Designing a nanobody against competence protein ComFB

The target is competence protein ComFB from Tumebacillus: MKVINLMEQIVEDVLVEHWNNLRLPCDCEICKNDVLALALNALPTRYVSNDKGRMIVQARMMNEQYQADVLRELSRAACVVAVKPSHTSENS

The starting nanobody, numbered sequentially along its chain, is: QVQLVESGGGMVQPGGSLRLSCAASGFTFDDYIDSWVRRAPGKGPEWVSYIFSDDGETIYADSVKGRFTISRDNAKNTLYLQMNSLKPEDTALYYCARLVIDGPLLSNYWGQGTQVTVSS

Backbone model:
């Protein structure tokens, strides 16, 4: 397999780093996965097929505005999950 | 010195209305998420509503949807929560909160809270 969406790795790393600041009522893996999925679906994809493409995307992600964009979408996703907690049996 | 100050709480009968205000001062960043959070007696915090600074999108908990409206007056840097059709279950200490996004950093700020009591 030679094509990956690099945003999956980037966004998960940011979520883990900032999870406590998002202050969701539940820290289970279901809630984390729901936040990650919602954020990924709201962010542009960044498909890469080689190390040059990876380096270009990673260099763009060092820009503070792009970092803020990722945090904003993670925060928006966390807001959605916080008001509809998964542990109420809606999803499993 | 950043500060959030709530006002507008009080006692009201079921079916009544209240409007909460949260005055924000000292903030220099324009990328943030404002929220109302309530804590009922003997319970943990419940996030009630959010509003986003960038596009004004709003999110509500199902328990308040259709009854509560979050809004913001940018000129006054003031957050509002219009609460209609109030129920005894809405009795709680209501806090405003601001999550500031500053590049790679998230910062949370809270007000002191304003009491809302809904009883006959």
């Amino acid at each position: 397999m030679k094509v990956i969406n690099l945003m999956e790795q980037i966004v998960e790393d940011v979520l883990v780093e900032h999870w406590n600041n998002l202050r969701l009522p539940c820290d289970c893996e279901i809630c984390k996965n729901d936040v990650l999925a919602l954020a990924l679906n709201a962010l542009p994809t960044r498909y890469v097929s080689n190390d040059k493409g990876r380096m270009i995307v990673q260099a763009r992600m060092m820009n503070e505005q792009y970092q803020a964009d990722v945090l904003r979408e993670l925060s928006r996703a966390a807001c959605v999950v916080a008001v509809k907690p998964s542990h109420t049996s809606e999803n499993s | 010195q950043v500060q959030l100050v709530e006002s507008g709480g009080g006692m009201v009968q079921p079916g009544g209305s209240l409007r909460l205000s949260c005055a924000a001062s000292g903030f220099t960043f324009d990328d943030y998420i404002d929220s109302w959070v309530r804590r009922a007696p003997g319970k943990g915090p419940e996030w009630v509503s959010y509003i986003f600074s960038d596009d004004g999108e709003t999110i509500y908990a199902d328990s308040v949807k259709g009854r509560f409206t979050i809004s913001r007056d940018n000129a006054k840097n003031t957050l509002y929560l219009q609460m209609n059709s109030l129920k005894p279950e809405d009795t709680a200490l209501y806090y405003c909160a601001r999550l500031v996004i500053d590049g790679p950093l998230l910062s949370n700020y809270w007000g002191q809270g304003t009491q809302v009591t809904v009883s006959s």

All structures and binding outcomes described here are computed predictions, not measurements.

What happens when the nanobody takes E57D, P104Y, L105H and N108D together? It scores about level with the starting design, which remains the parent sequence, the best so far and the base for the next trial. The shorter Asp57 keeps a salt bridge to target Arg76. In the CDR3 loop, Tyr104 retains proline's contacts and adds a hydrogen bond to the backbone of target Met62, while position 105 stays peripheral. Asp108 trades a hydrogen bond to target Asn21 for a salt bridge to target Arg23.

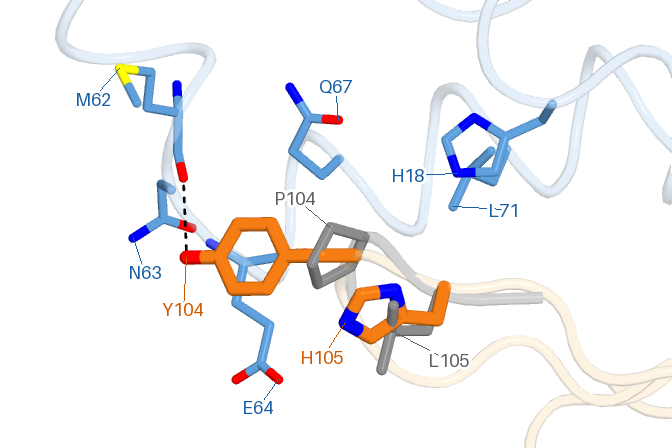
P104Y and L105H near target His18, Met62 and Leu71, with old side chains gray, new ones orange and target residues blue. Dashes in these pictures mark polar contacts in a single prediction; the text counts only contacts that most of the models share.

What does I101Q do on its own? By the model, it makes the nanobody far less likely to bind. Ile101 in CDR3 rests against target Ala68 and Arg72, and with the polar glutamine there is no reliable placement on the target. Losing that packing may be costly in this particular sequence.

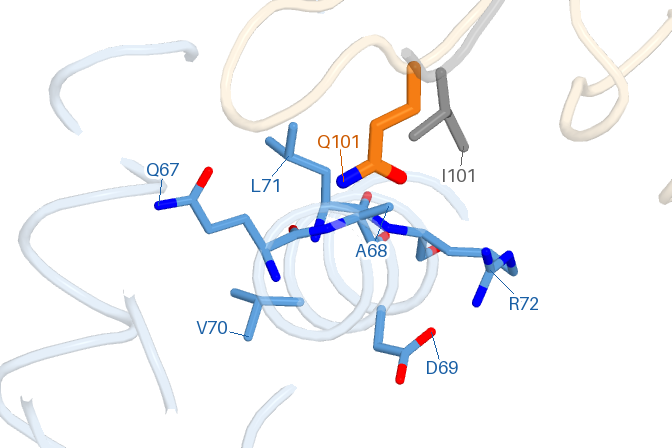
I101Q overlaid on the parent's pose, near target Ala68, Leu71 and Arg72.

How does I59L, in CDR2, fare? It is predicted to improve binding and joins the parent sequence. Ile59 touches target Cys79, whereas Leu59 reaches Val80 as well, and the binder's Tyr50 gains contact with target Ala82. Both side chains are hydrophobic and equal in size, so leucine, which branches farther from the backbone, probably just fits this stretch of helix better.

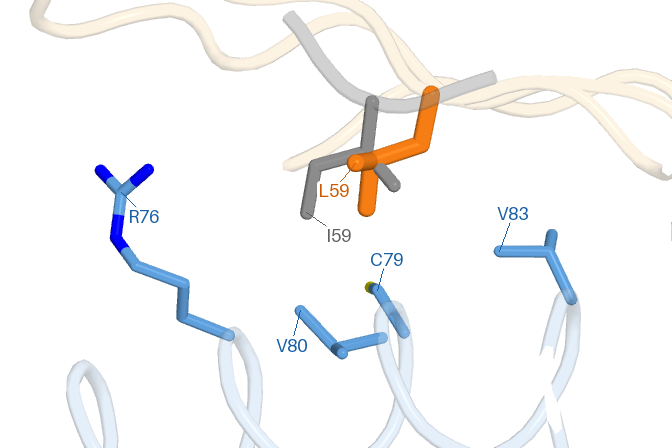
I59L beside target Cys79, Val80 and Val83.

What comes of combining F52Y, L59F, I101Q and N108Q? The variant scores far below the parent sequence. The mutations alter Phe52 and Leu59, which both meet target Cys79, along with Ile101 against target Ala68 and Asn108 against target Arg23. The model cannot place the variant with confidence, so no single mutation can be blamed.

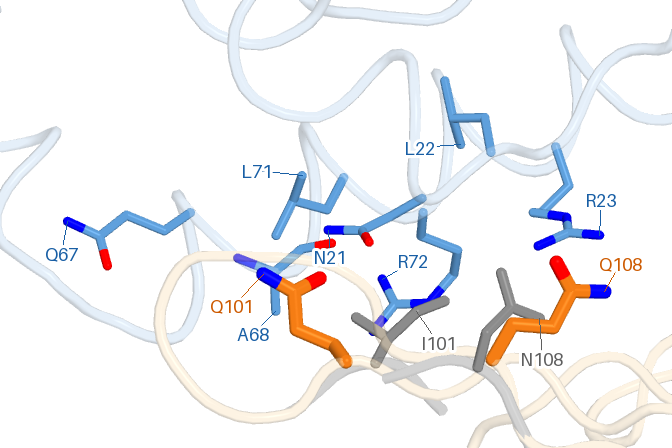
I101Q and N108Q overlaid on the parent's pose, near target Asn21, Arg23, Ala68 and Arg72.

And F29S, D55E, I101F and P104Y? This set is predicted to impair binding. In the parent, Phe29 has no consistent contact with the target, Asp55 pairs with target Arg76, and Ile101 and Pro104 lie against the surface around target Gln67 and Ala68. The variant's position is too uncertain for contacts to explain the loss.

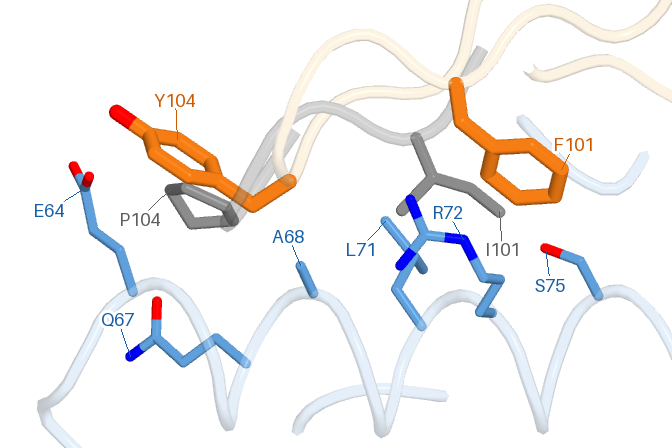
P104Y and I101F near target Glu64, Gln67, Ala68 and Arg72.

How do E57D, D102E, P104Y and L105H compare with the parent sequence? They score about the same and are not kept. Asp57 now only grazes target Arg76, where glutamate forms a salt bridge, and Tyr104 again hydrogen-bonds to the backbone of target Met62. Positions 102 and 105 make little or no contact before or after. Small gains and losses may be cancelling.

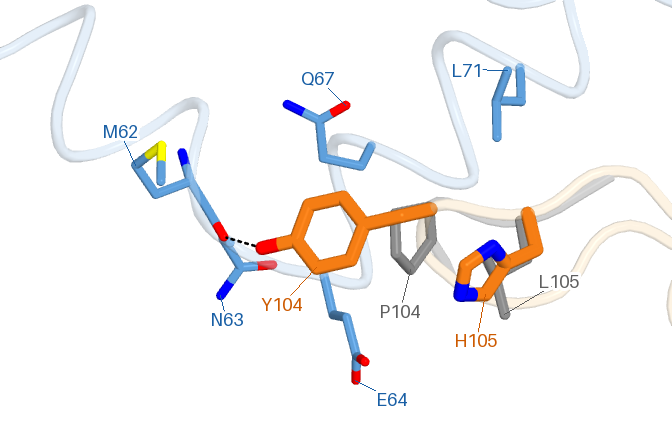
P104Y and L105H near target Met62, Glu64, Gln67 and Leu71.

What does I101Q alone do now that Leu59 is present? Once more it scores far below the parent sequence. Isoleucine's packing against target Ala68 and Arg72 is given up, and no dependable arrangement emerges. The change in CDR2 evidently does not make up for it.

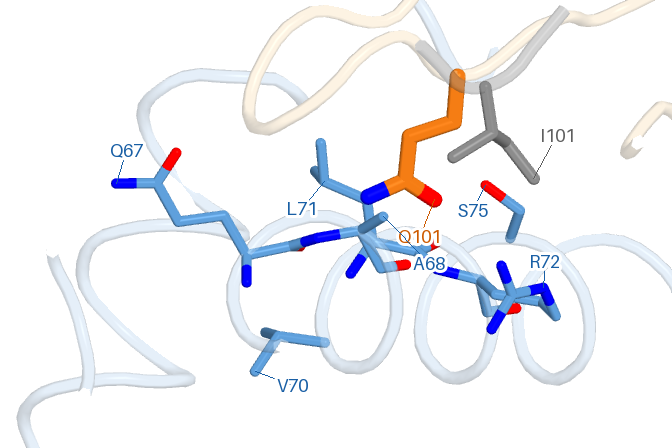
I101Q overlaid on the parent's pose, near target Ala68, Arg72 and Ser75.

What about D55N, I101Q, P104Y and L105N? By the model, this variant is more likely to bind, and all four mutations enter the parent sequence. Gln101 hydrogen-bonds to the backbone of target Ala68 and lies against Leu71 and Arg72. Tyr104 keeps proline's backbone hydrogen bond to target His18 and its contact with Gln67, but leaves Glu64. It settles against the target's Val14, Glu17, His18 and Leu71, with a hydrogen bond to Glu17. Asn55 loses the salt bridge to target Arg76, and Asn105, like leucine, only brushes target Leu71.

Since I101Q alone does so poorly, and earlier sets containing P104Y bring no gain, the two may cooperate, seating CDR3 so that the ring spans two target helices. The trial does not separate them from the other two mutations, however.

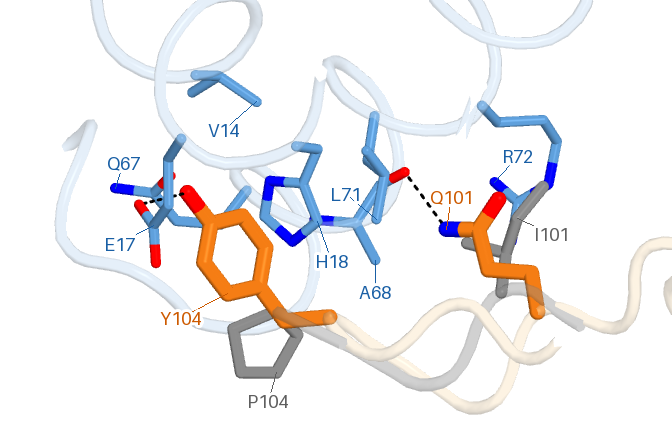
P104Y and I101Q among target Val14, Glu17, His18, Ala68 and Leu71.

How does the model respond to D54W in CDR2? The mutation is predicted to impair binding severely. Asp54 forms a salt bridge with target Arg76, and the tryptophan variant cannot be positioned reliably. A bulky, uncharged ring is probably a poor substitute for a small acid beside this arginine.

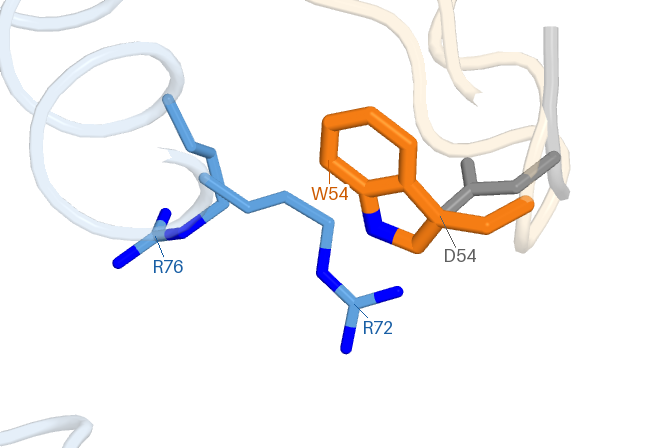
D54W near target Arg72 and Arg76.

What is the effect of L99R in CDR3? It scores above the parent sequence and is carried forward. Leu99 hardly reaches target Asn21 and Ser75. Arg99 hydrogen-bonds to the backbones of target Leu22 and Ser75 and to the Ser75 side chain, and takes over packing against Leu22 from the binder's Leu106. Arginine's length and multiple hydrogen-bond donors seem to let it reach polar groups that leucine cannot use.

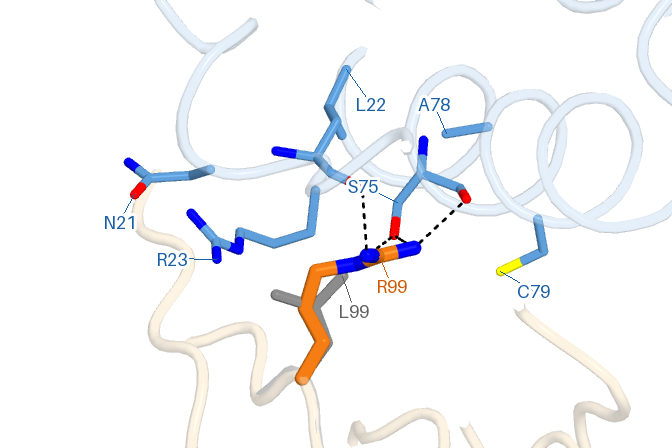
L99R near target Asn21, Leu22 and Ser75.

Where do G56D, L59I, Q101I and N108D lead? The resulting nanobody is far less likely to bind, by the model. Ile101 lacks the hydrogen bond to target Ala68, and Tyr104 shifts back toward target Met62 and Glu64. Asp108 swaps its bond to target Asn21 for a salt bridge to Arg23, Ile59 adds contact with target Val83, and Asp56 stays out of the interface. Elsewhere, the binder's Trp47 and Tyr50 lose target Arg23 and Ala82 respectively, and Arg99 loses its bond to the backbone of target Ser75. The new contacts apparently cannot offset these scattered losses.

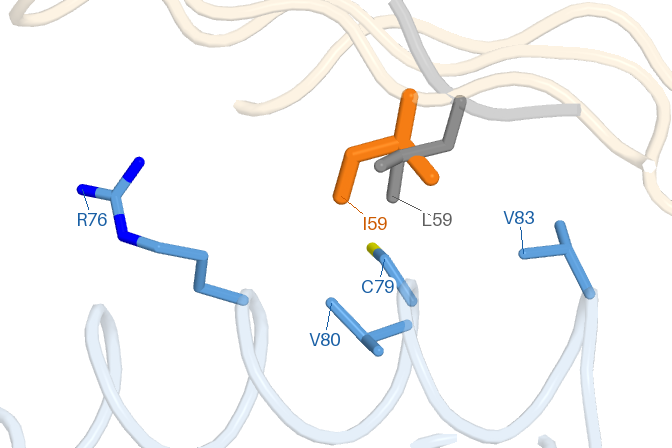
L59I beside target Cys79, Val80 and Val83.

What if the only mutation is Q101Y? The design scores far below the parent sequence. Tyr101 touches target Ala68 and Arg72 but does not make glutamine's hydrogen bond. The binder's Tyr104 loses its packing against target Val14 and its bond to Glu17, and Arg99 again lets go of the backbone of target Ser75. This suggests that Gln101 helps position the rest of the loop.

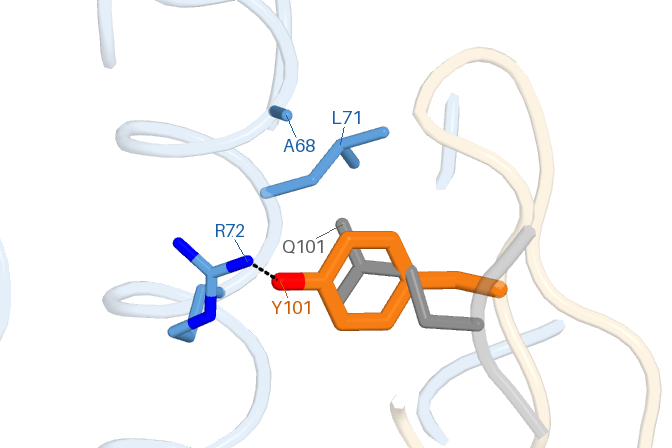
Q101Y near target Ala68, Leu71 and Arg72.

How do S53D, N55D, L59I and R99L perform as a group? They are predicted to impair binding greatly. Asp53 and Asp55 gain salt bridges to target Arg72 and Arg76 respectively, and Ile59 adds target Val83, but Leu99 forfeits all of arginine's hydrogen bonds. The binder's Tyr50 also parts from target Ala82, and its Asp62 from target Lys84. The changes at 59 and 99 each undo an earlier gain, making them the likeliest causes.

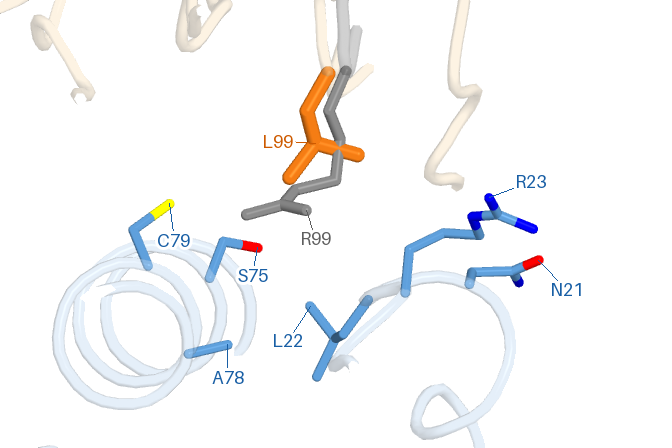
R99L near target Asn21, Leu22 and Ser75.

What does removing a hydroxyl with Y50F do? Predicted binding is essentially unchanged, and the parent keeps tyrosine. Either ring in this CDR2 position covers target Cys79, Ala82 and Val83, so the ring appears to matter more than the hydroxyl. The salt bridge from the binder's Asp62 to target Lys84 disappears at no evident cost.

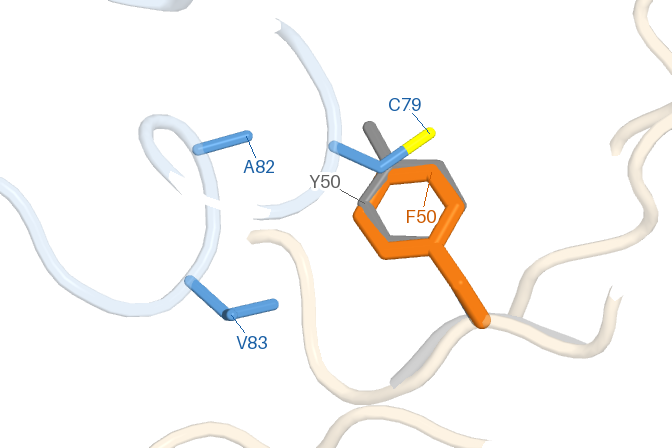
Y50F beside target Cys79, Ala82 and Val83.

How does Q101M turn out? By the model, it leaves the nanobody much less likely to bind. Methionine is close to glutamine in size but has no amide, and it merely skims target Arg72 and Ser75, with no bond to Ala68. The binder's Tyr104 also loses contact with target Val14 and Leu71, further evidence that positions 101 and 104 are coupled.

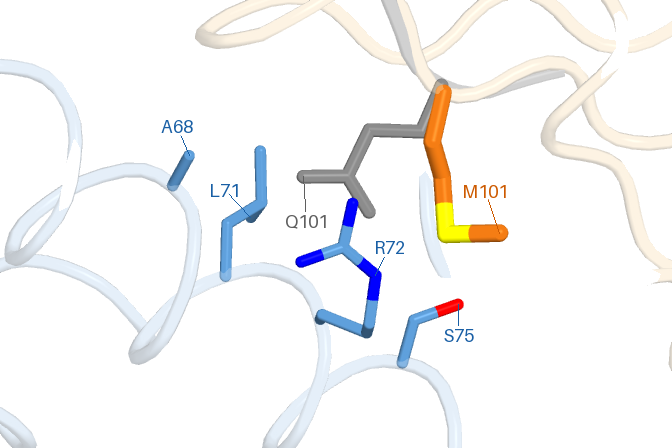
Q101M near target Ala68, Leu71, Arg72 and Ser75.

What follows from restoring an acid with N55D? The variant scores on a par with the parent sequence, so Asn55 stays. Aspartate recovers the salt bridge to target Arg76, which asparagine scarcely contacts. The binder's Asp54 and Glu57 already pair with that arginine, which may leave little for another acid to add.

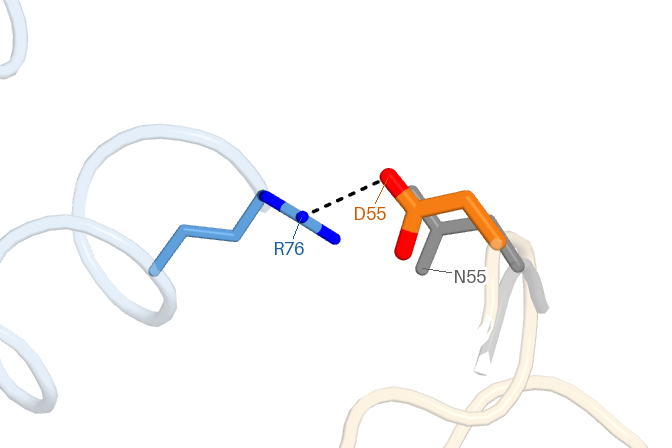
N55D beside target Arg76.

The best design overall is the one from the L99R trial, carrying D55N, I59L, L99R, I101Q, P104Y and L105N. It scores far above the start, and its interface is predicted with moderate confidence.

Its sequence is: QVQLVESGGGMVQPGGSLRLSCAASGFTFDDYIDSWVRRAPGKGPEWVSYIFSDNGETLYADSVKGRFTISRDNAKNTLYLQMNSLKPEDTALYYCARRVQDGYNLSNYWGQGTQVTVSS

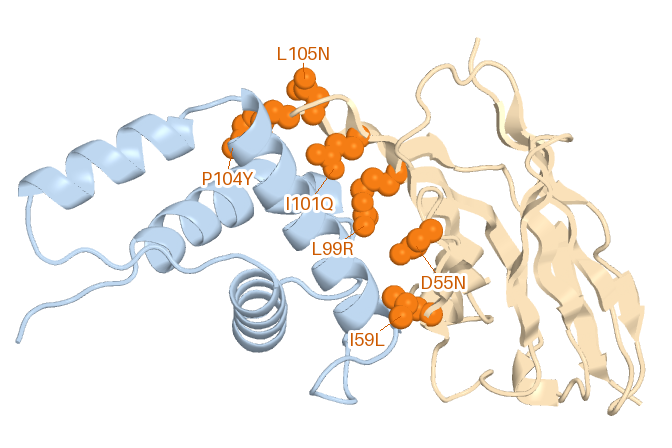
The whole final complex, with the target pale blue, the binder pale orange and side chains that differ from the start as orange spheres.

Against ComFB, the predictions favor a CDR3 that combines packing with hydrogen bonds to the target's backbone. That means a long donor, Arg99, reaching target Leu22 and Ser75, an amide, Gln101, at target Ala68, and a hydroxyl-bearing ring, Tyr104, against target Val14, Glu17, His18 and Leu71. Gln101 is favored only in designs that also carry Tyr104 and Asn105, so these are best kept together. The binder's Leu106 and Asn108 add contacts around target Asn21.

In CDR2, the predictions favor hydrophobic side chains over the target's Cys79, Val80, Ala82 and Val83, with leucine ahead of isoleucine at 59 and either tyrosine or phenylalanine at 50, supported by Ile33 of CDR1 and Phe52. The target's Arg72 and Arg76 are met by the binder's acids at 31, 54 and 57, while 55 can be neutral or acidic. The changes to avoid are tryptophan at 54, a return to leucine at 99, and a hydrophobic or aromatic replacement for Gln101 once its loop partners are in place. Extra salt bridges bring no predicted gain in these trials and do not appear to compensate for lost CDR3 hydrogen bonds.